Engineer: The target is the phosphatidylglycerol/phosphatidylinositol transfer protein from Calocera.

Target sequence: MKTCFISLLTALALSLSATAQSIQFLQPADGVTLTPGQNFSIQIGQPMELSGFANAAVTFGYLACQTGSDVASQCPNVAAVPDQGVGEVLETFVFQPQLSQIPWIPPNQNFTIEFPSYATGKGVLSATLFYFGSAGLAPMFTVANITVNAA

Starting binder sequence: SEEERFVRILRKLLEDGLFEEVVERVASSPEAQREFLRRFARYLEDIVSRSSDPEVREVYEAFLRFVRRR

This is the structural model for those sequences.
Amino acid sequence: MKTCFISLLTALALSLSATAQSIQFLQPADGVTLTPGQNFSIQIGQPMELSGFANAAVTFGYLACQTGSDVASQCPNVAAVPDQGVGEVLETFVFQPQLSQIPWIPPNQNFTIEFPSYATGKGVLSATLFYFGSAGLAPMFTVANITVNAA
Amino acid sequence: SEEERFVRILRKLLEDGLFEEVVERVASSPEAQREFLRRFARYLEDIVSRSSDPEVREVYEAFLRFVRRR
């Protein structure tokens, strides 16, 4: 039954590759309206931390959709932003999420940044987590995006 | 690309002085930190060898300066 050994090893490998770190915007909500030039709060959650991973930093980026950039035509399609860059890097912070006292809220961290004064119309706000895997400390990253509106 | 995103993040961490905190969180002993930095350097060297982007090399050289100052 050589197929059983191959299937078991393949299933284990696929299981490991299917479980990657993720982050999410807990605040603000997707589609939020933000005022250019004003500070606003971001809450990033990390719902499941794999054993042996070490968070490093989160960086925030902004890309305006309506300025005729290549990404402008793709702004409703948030999944395309990571493949075409983060736009302009705004701020980078050490990411060290804290457990919540509310059990259904994942470990999270709050940040305050300035919404770019040049922001106009619809755009994409991104958060990129830079982290390290345990087995050789390979550098890795994952991205979360939301749509934002400048008003 | 993923590599371009990685390089921009690393540049920002180095410029803002945040990469030291990354090293300290990854490993608690000086020996483990040196091992991490050695492996990280090899990872960056691989990216440099495959890239014609001058920013990639600039960031790698900035990383090497960070290592030397430790």
């Amino acid at each position: 039954m050589k197929t059983c050994f191959i299937s078991l090893l393949t299933a284990l490998a696929l299981s490991l590759s299917a479980t990657a770190q993720s982050i999410q915007f807990l605040q603000p909500a997707d589609g939020v309206t933000l005022t250019p030039g004003q500070n606003f709060s971001i809450q990033i959650g990390q719902p499941m931390e794999l054993s042996g991973f070490a968070n490093a930093a989160v960086t925030f980026g902004y890309l305006a959709c309506q300025t005729g950039s290549d990404v402008a035509s793709q702004c409703p399609n948030v999944a395309a932003v990571p493949d075409q860059g983060v736009g302009e890097v705004l701020e980078t912070f050490v990411f060290q999420p804290q457990l919540s006292q509310i059990p259904w809220i994942p470990p999270n961290q709050n940040f305050t940044i300035e919404f770019p004064s040049y922001a106009t119309g619809k755009g994409v706000l991104s958060a990129t987590l830079f982290y390290f895997g345990s087995a050789g400390l390979a550098p890795m990253f994952t991205v979360a995006n939301i749509t934002v509106n400048a008003a | 690309s993923e590599e371009e995103r990685f390089v921009r993040i690393l540049r920002k961490l180095l410029e803002d002085g945040l990469f030291e905190e990354v090293v300290e969180r990854v490993a608690s002993s000086p020996e483990a930190q040196r091992e991490f930095l050695r492996r990280f350097a090899r990872y960056l060297e691989d990216i440099v060898s495959r890239s014609s982007d001058p920013e990639v090399r600039e960031v790698y050289e900035a990383f090497l300066r960070f290592v030397r100052r430790r």

Analyst: Every structure and binding effect discussed here comes from prediction, and none from measurement.

Engineer: What happens with E21→H in the binder's second helix and R39→H in its third?

Analyst: This variant comes out behind the starting sequence in the prediction. Two charged side chains become mostly neutral rings, but neither sequence has a reliable placement on the target, so contacts cannot explain the decline.

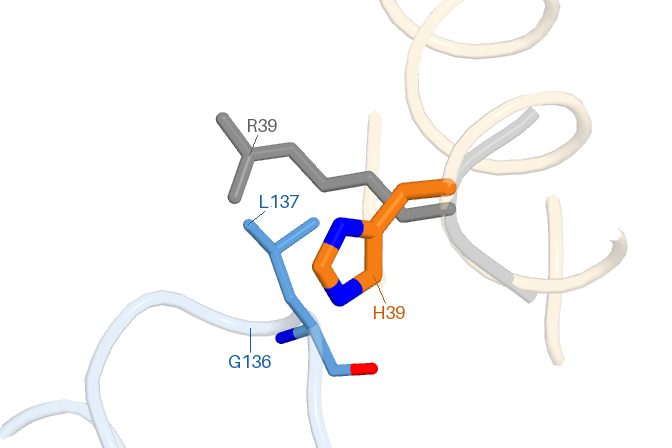
R39→H near target G136 and L137, with the old side chain in gray, the new one in orange and target residues in blue. These views use one predicted model apiece and draw its polar contacts as dashes; the text counts only contacts that most of the models share.

Engineer: How about L18→K in the second helix, with F36→W in the third?

Analyst: The prediction is about level with the parent sequence. A hydrophobic side chain becomes charged and an aromatic one grows, while the binding pose remains uncertain. A tie between two poorly placed binders says little about what either position tolerates.

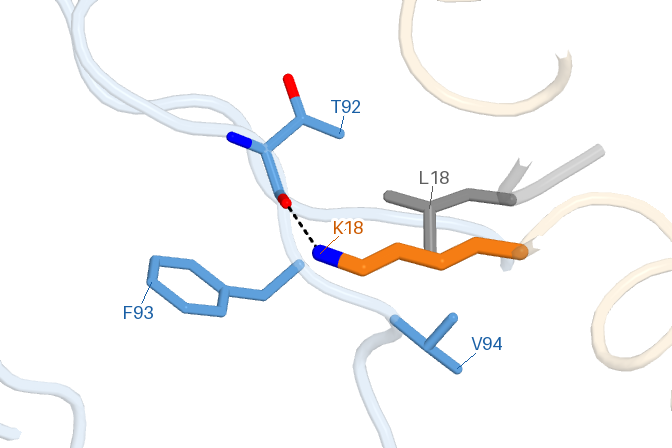
L18→K with target T92, F93 and V94.

Engineer: Suppose E2→R, at the start of the first helix, is paired with F36→I.

Analyst: Little change is expected. The pair reverses a charge and replaces a ring with a branched aliphatic side chain, and the binder still has no dependable position on the target.

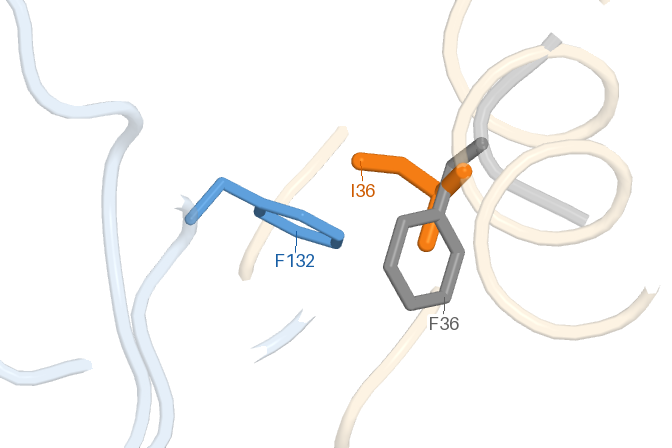
F36→I near target F132, with the old binder laid onto the new pose.

Engineer: And E2→R by itself?

Analyst: It also comes out about even in the prediction, with the pose unresolved. Since the result is similar with or without F36→I, neither substitution shows a clear effect in this background.

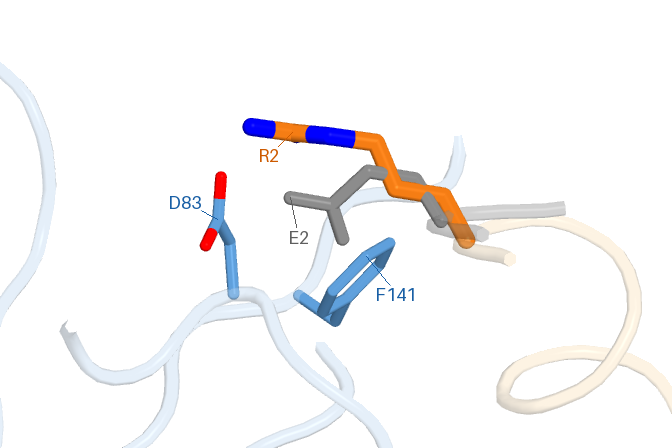
E2→R with target D83 and F141.

Engineer: What about L13→N in the first helix and V22→L in the second?

Analyst: Together they are expected to hurt. Asparagine is more polar than leucine and less suited to a helix, so it might weaken the binder's fold. That is only an inference, with both positions changing and no trustworthy contacts to compare.

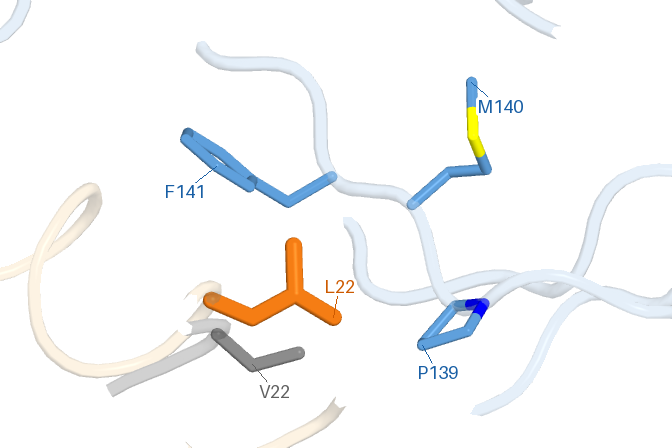
V22→L and target P139, M140 and F141, with the old binder laid onto the new pose.

Engineer: How does V22→R fare alongside F36→P?

Analyst: The prediction puts it behind the parent sequence. Proline lacks the backbone hydrogen a helix needs and could disrupt the third helix, while arginine brings charge to a hydrophobic position. The pose is still uncertain, and neither substitution can be singled out.

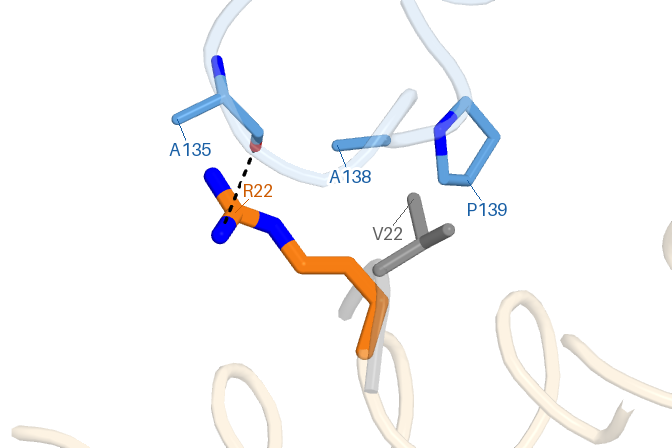
V22→R and target A135, A138 and P139, with the old binder laid onto the new pose.

Engineer: Take L13→V with Y43→L, in the third helix.

Analyst: That combination is expected to hurt. Both side chains shrink, which could leave gaps in the packing, but there is no credible interface in which to check that idea.

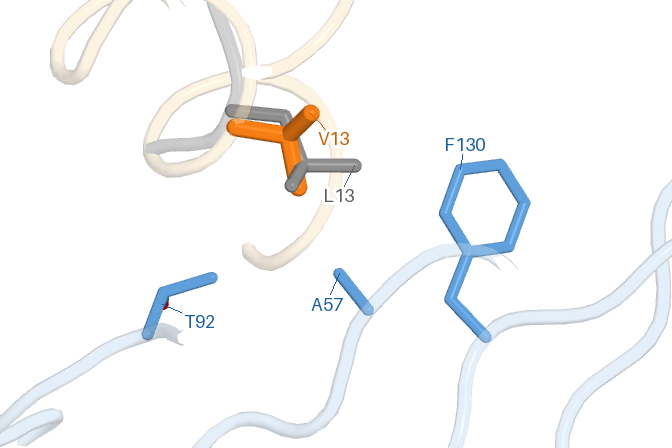
L13→V with target A57, T92 and F130.

Engineer: What does R8→Y do in the first helix?

Analyst: It leaves the prediction essentially unchanged. Exchanging a positive charge for an aromatic ring here does not settle where the binder sits.

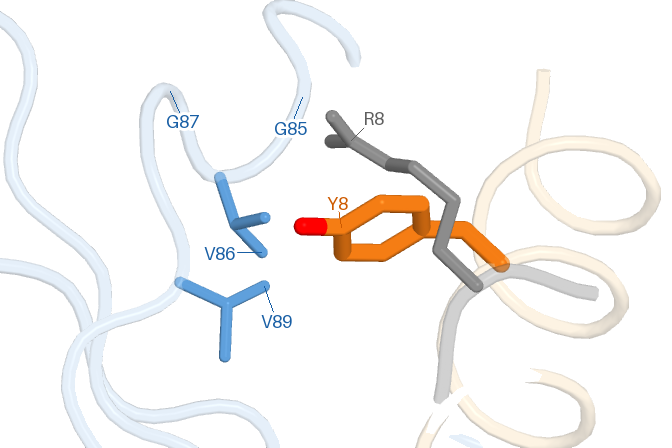
R8→Y beside target G85, V86, G87 and V89.

Engineer: And E21→N combined with F36→Y?

Analyst: This variant comes out behind in the prediction. It removes a negative charge and adds a hydroxyl to a ring, but with the placement in doubt, no contact accounts for the result. The starting sequence remains the parent sequence.

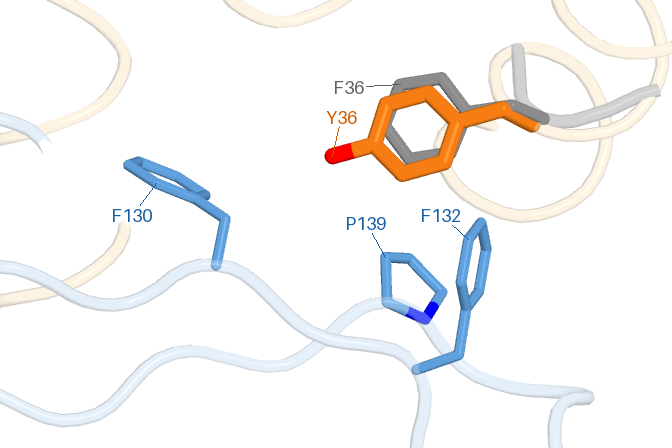
F36→Y and target F130, F132 and P139, with the old binder laid onto the new pose.

Engineer: What about F6→R in the first helix, together with R39→N?

Analyst: The pair is expected to help, and it becomes the parent sequence. The binder now has a defined pose, in which its R6 rests against target F141 and its N39 grazes target G136. Arginine's long stem and flat tip can lie against an aromatic ring while the charge stays near water, which may suit this spot. There are no reliable earlier contacts to compare, and the credit belongs to the two substitutions jointly.

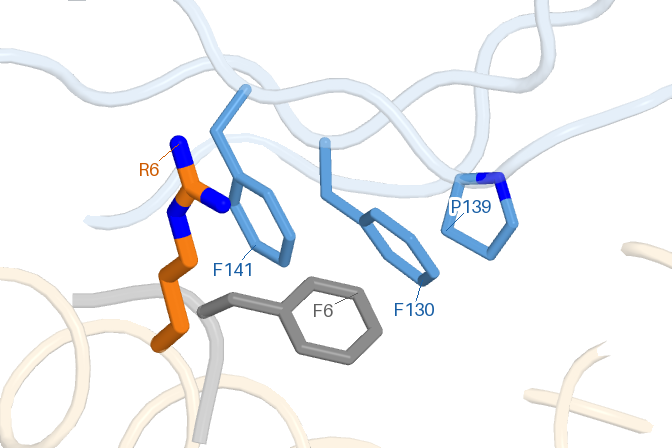
F6→R with target F130, P139 and F141.

Engineer: From that parent sequence, what does R5→Y do in the first helix?

Analyst: It comes out far ahead in the prediction and is carried forward. The binder's R5 lies against target G85, whereas Y5 sits against target V86 and V89. A broad ring plausibly covers those hydrophobic valines better than a flexible, charged side chain can. Elsewhere, binder F19 gains contact with target F130 and binder V26 loses target A54. This substitution comes alone, so the gain is its own, though some may arise through that wider adjustment.

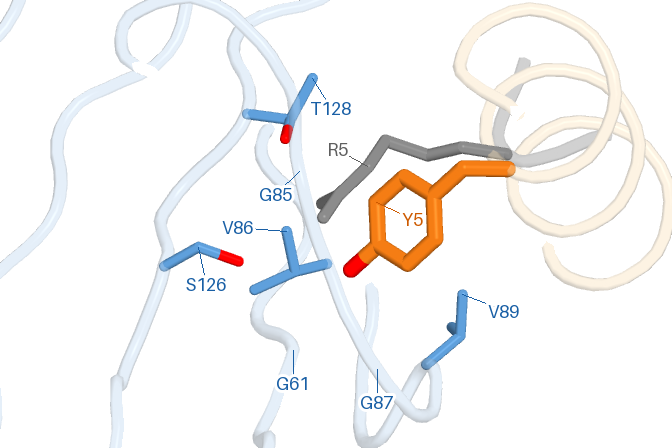
R5→Y among target residues including G85, V86 and V89.

Engineer: How do L13→I and D16→V, both in the first helix, compare?

Analyst: They are expected to help, and both enter the parent sequence. Like the leucine before it, binder I13 nestles against target A57, T92 and F130, and V16 only brushes target T92, as the aspartate does. Binder L18 picks up target F93, while F19 loses target F130. A better fit, or the removal of charge beside a hydrophobic patch, could be responsible, but the substituted positions keep their partners and reveal no clear cause.

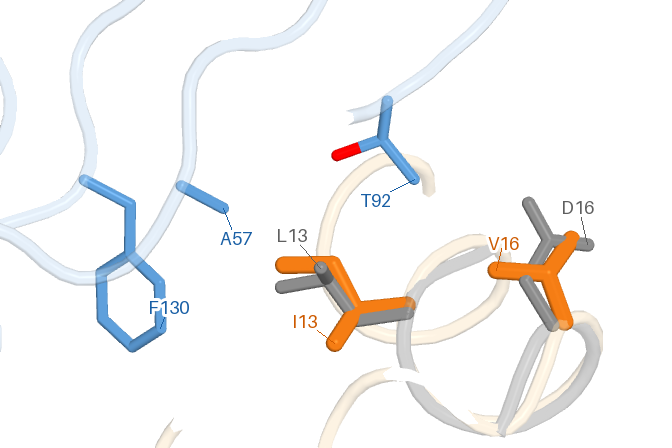
L13→I and D16→V with target A57, T92 and F130.

Engineer: What is the effect of F40→L in the third helix with V56→S in the fourth?

Analyst: The variant falls far behind in the prediction and is dropped. Binder F40 spans target F130, F132 and P139, but leucine keeps only F132. Binder V26 also loses F132, and new contacts from binder I9 and L10 to target F141, and from F19 to target F132, do not compensate. Losing a ring that bridges this aromatic patch is a likely cause. However, V56→S might weaken the binder's own packing, even though neither residue at 56 steadily touches the target.

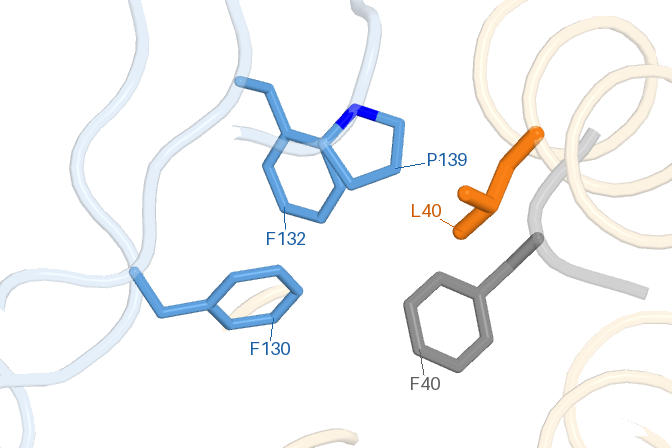
F40→L against target F130, F132 and P139.

Engineer: What about A32→E and F36→L, both in the third helix?

Analyst: This pair comes out ahead in the prediction and is kept. Binder A32 has no lasting target contact, while E32 just reaches target L137. L36 retains the phenylalanine's contact with target F132. Beyond those positions, binder L10 gains target F141, F19 regains target F130, and N39 forms a hydrogen bond to the backbone of target G136. The smaller leucine may let the helices settle more closely, although its contribution cannot be separated from the glutamate's.

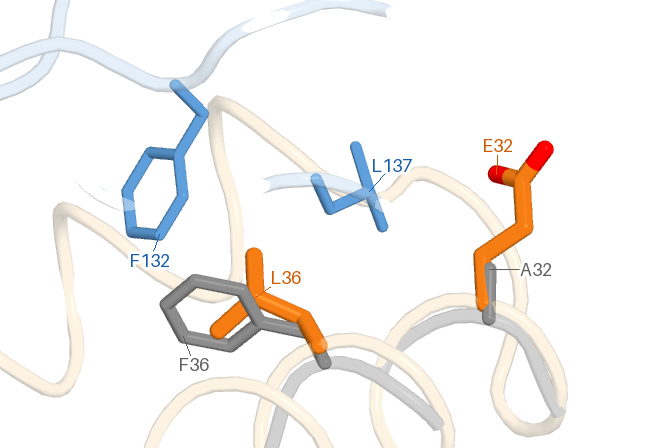
F36→L and A32→E with target F132 and L137.

Engineer: Now consider Y5→H with Y43→M.

Analyst: These are expected to hurt, so both tyrosines stay. Binder H5 keeps target V86 and makes a hydrogen bond to target T128, but loses V89. M43 keeps the tyrosine's contact with target P139 and adds F141. Binder E32 packs against target L137, and N39 bonds to that residue's backbone, but L10 loses both target F130 and F141. The new polar contacts may be poor compensation for the lost hydrophobic coverage, though either substitution could drive the decline.

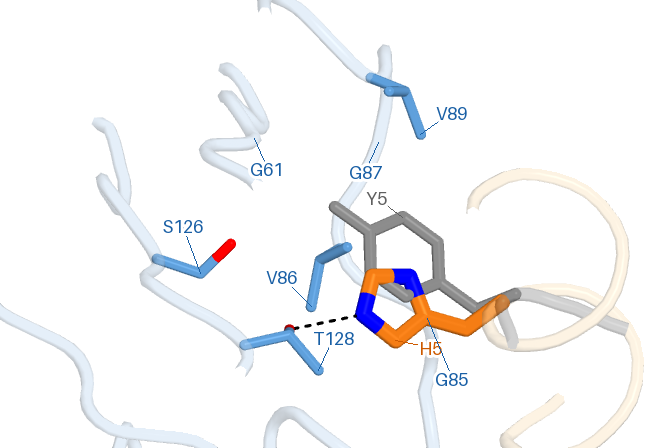
Y5→H among target residues including V86, V89 and T128.

Engineer: What happens with R25→L in the second helix?

Analyst: No real change is expected, and the parent sequence keeps arginine. Both side chains lie against target V94 and Q96, but only arginine also makes a hydrogen bond to Q96. That bond appears dispensable, perhaps because water competes for it or because leucine's packing makes up the difference.

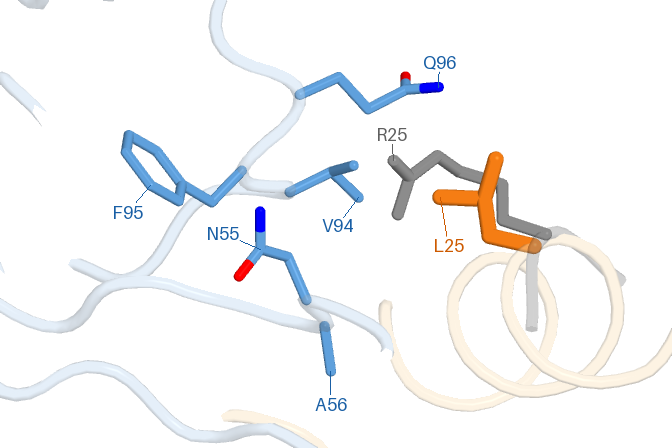
R25→L with target residues including V94 and Q96.

Engineer: And E35→K with Y43→F, both in the third helix?

Analyst: The prediction is roughly a tie, so neither is adopted. Binder E35 makes a glancing contact with target L137, which lysine does not maintain. F43 sits against target P139 just as tyrosine does, suggesting that the ring supplies this contact and the hydroxyl adds little.

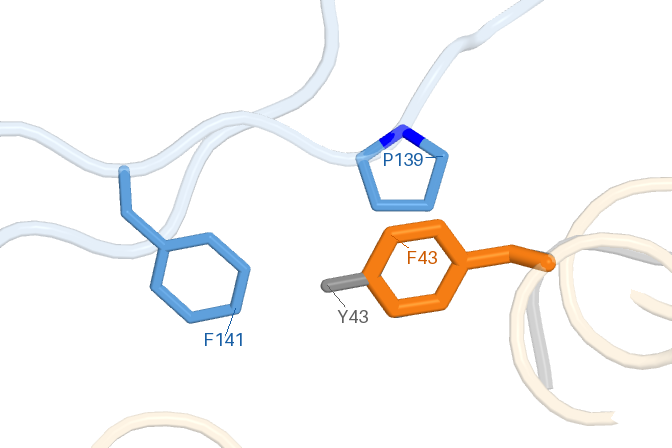
Y43→F beside target P139 and F141.

Engineer: Which sequence is best overall?

Analyst: It carries R5→Y, F6→R, L13→I, D16→V, A32→E, F36→L and R39→N. It comes out far ahead of the start in the prediction, with a confidently modelled interface.

Final binder sequence: SEEEYRVRILRKILEVGLFEEVVERVASSPEEQRELLRNFARYLEDIVSRSSDPEVREVYEAFLRFVRRR

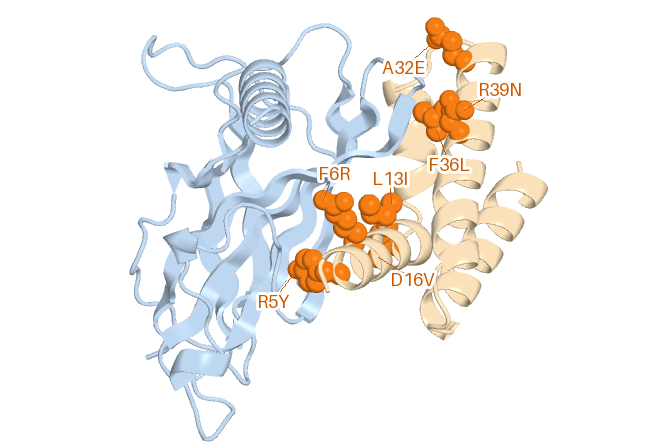
The whole final complex, with the target in pale blue, the binder in pale orange and side chains that differ from the start as orange spheres.

Engineer: What does this target want from a binder?

Analyst: The predictions favor broad hydrophobic coverage of its strands, especially around target F130, F132 and F141. Binder L10, I13, F19 and F40 meet F130, while V22, V26, L36 and F40 meet F132, and R6 and L10 lie against F141. They favor a large ring at binder position 5 over target V86 and V89, and rings at 40 and 43 against target P139. At 43, tyrosine and phenylalanine appear comparable, and at 36 leucine is enough.

Binder I9 extends the packing to target T59 and T128, and L18 covers target T92, F93 and V94. Hydrogen bonds to the target's backbone come from binder R8 to G87, K12 to L90 and N39 to G136, though their individual value is untested. Position 25 accepts arginine or leucine.

The predictions argue against returning position 5 to arginine. More tentatively, since these substitutions come in pairs, they discourage shrinking the rings at 5 and 40, putting proline inside the third helix, or giving up hydrophobic contact in exchange for a hydrogen bond.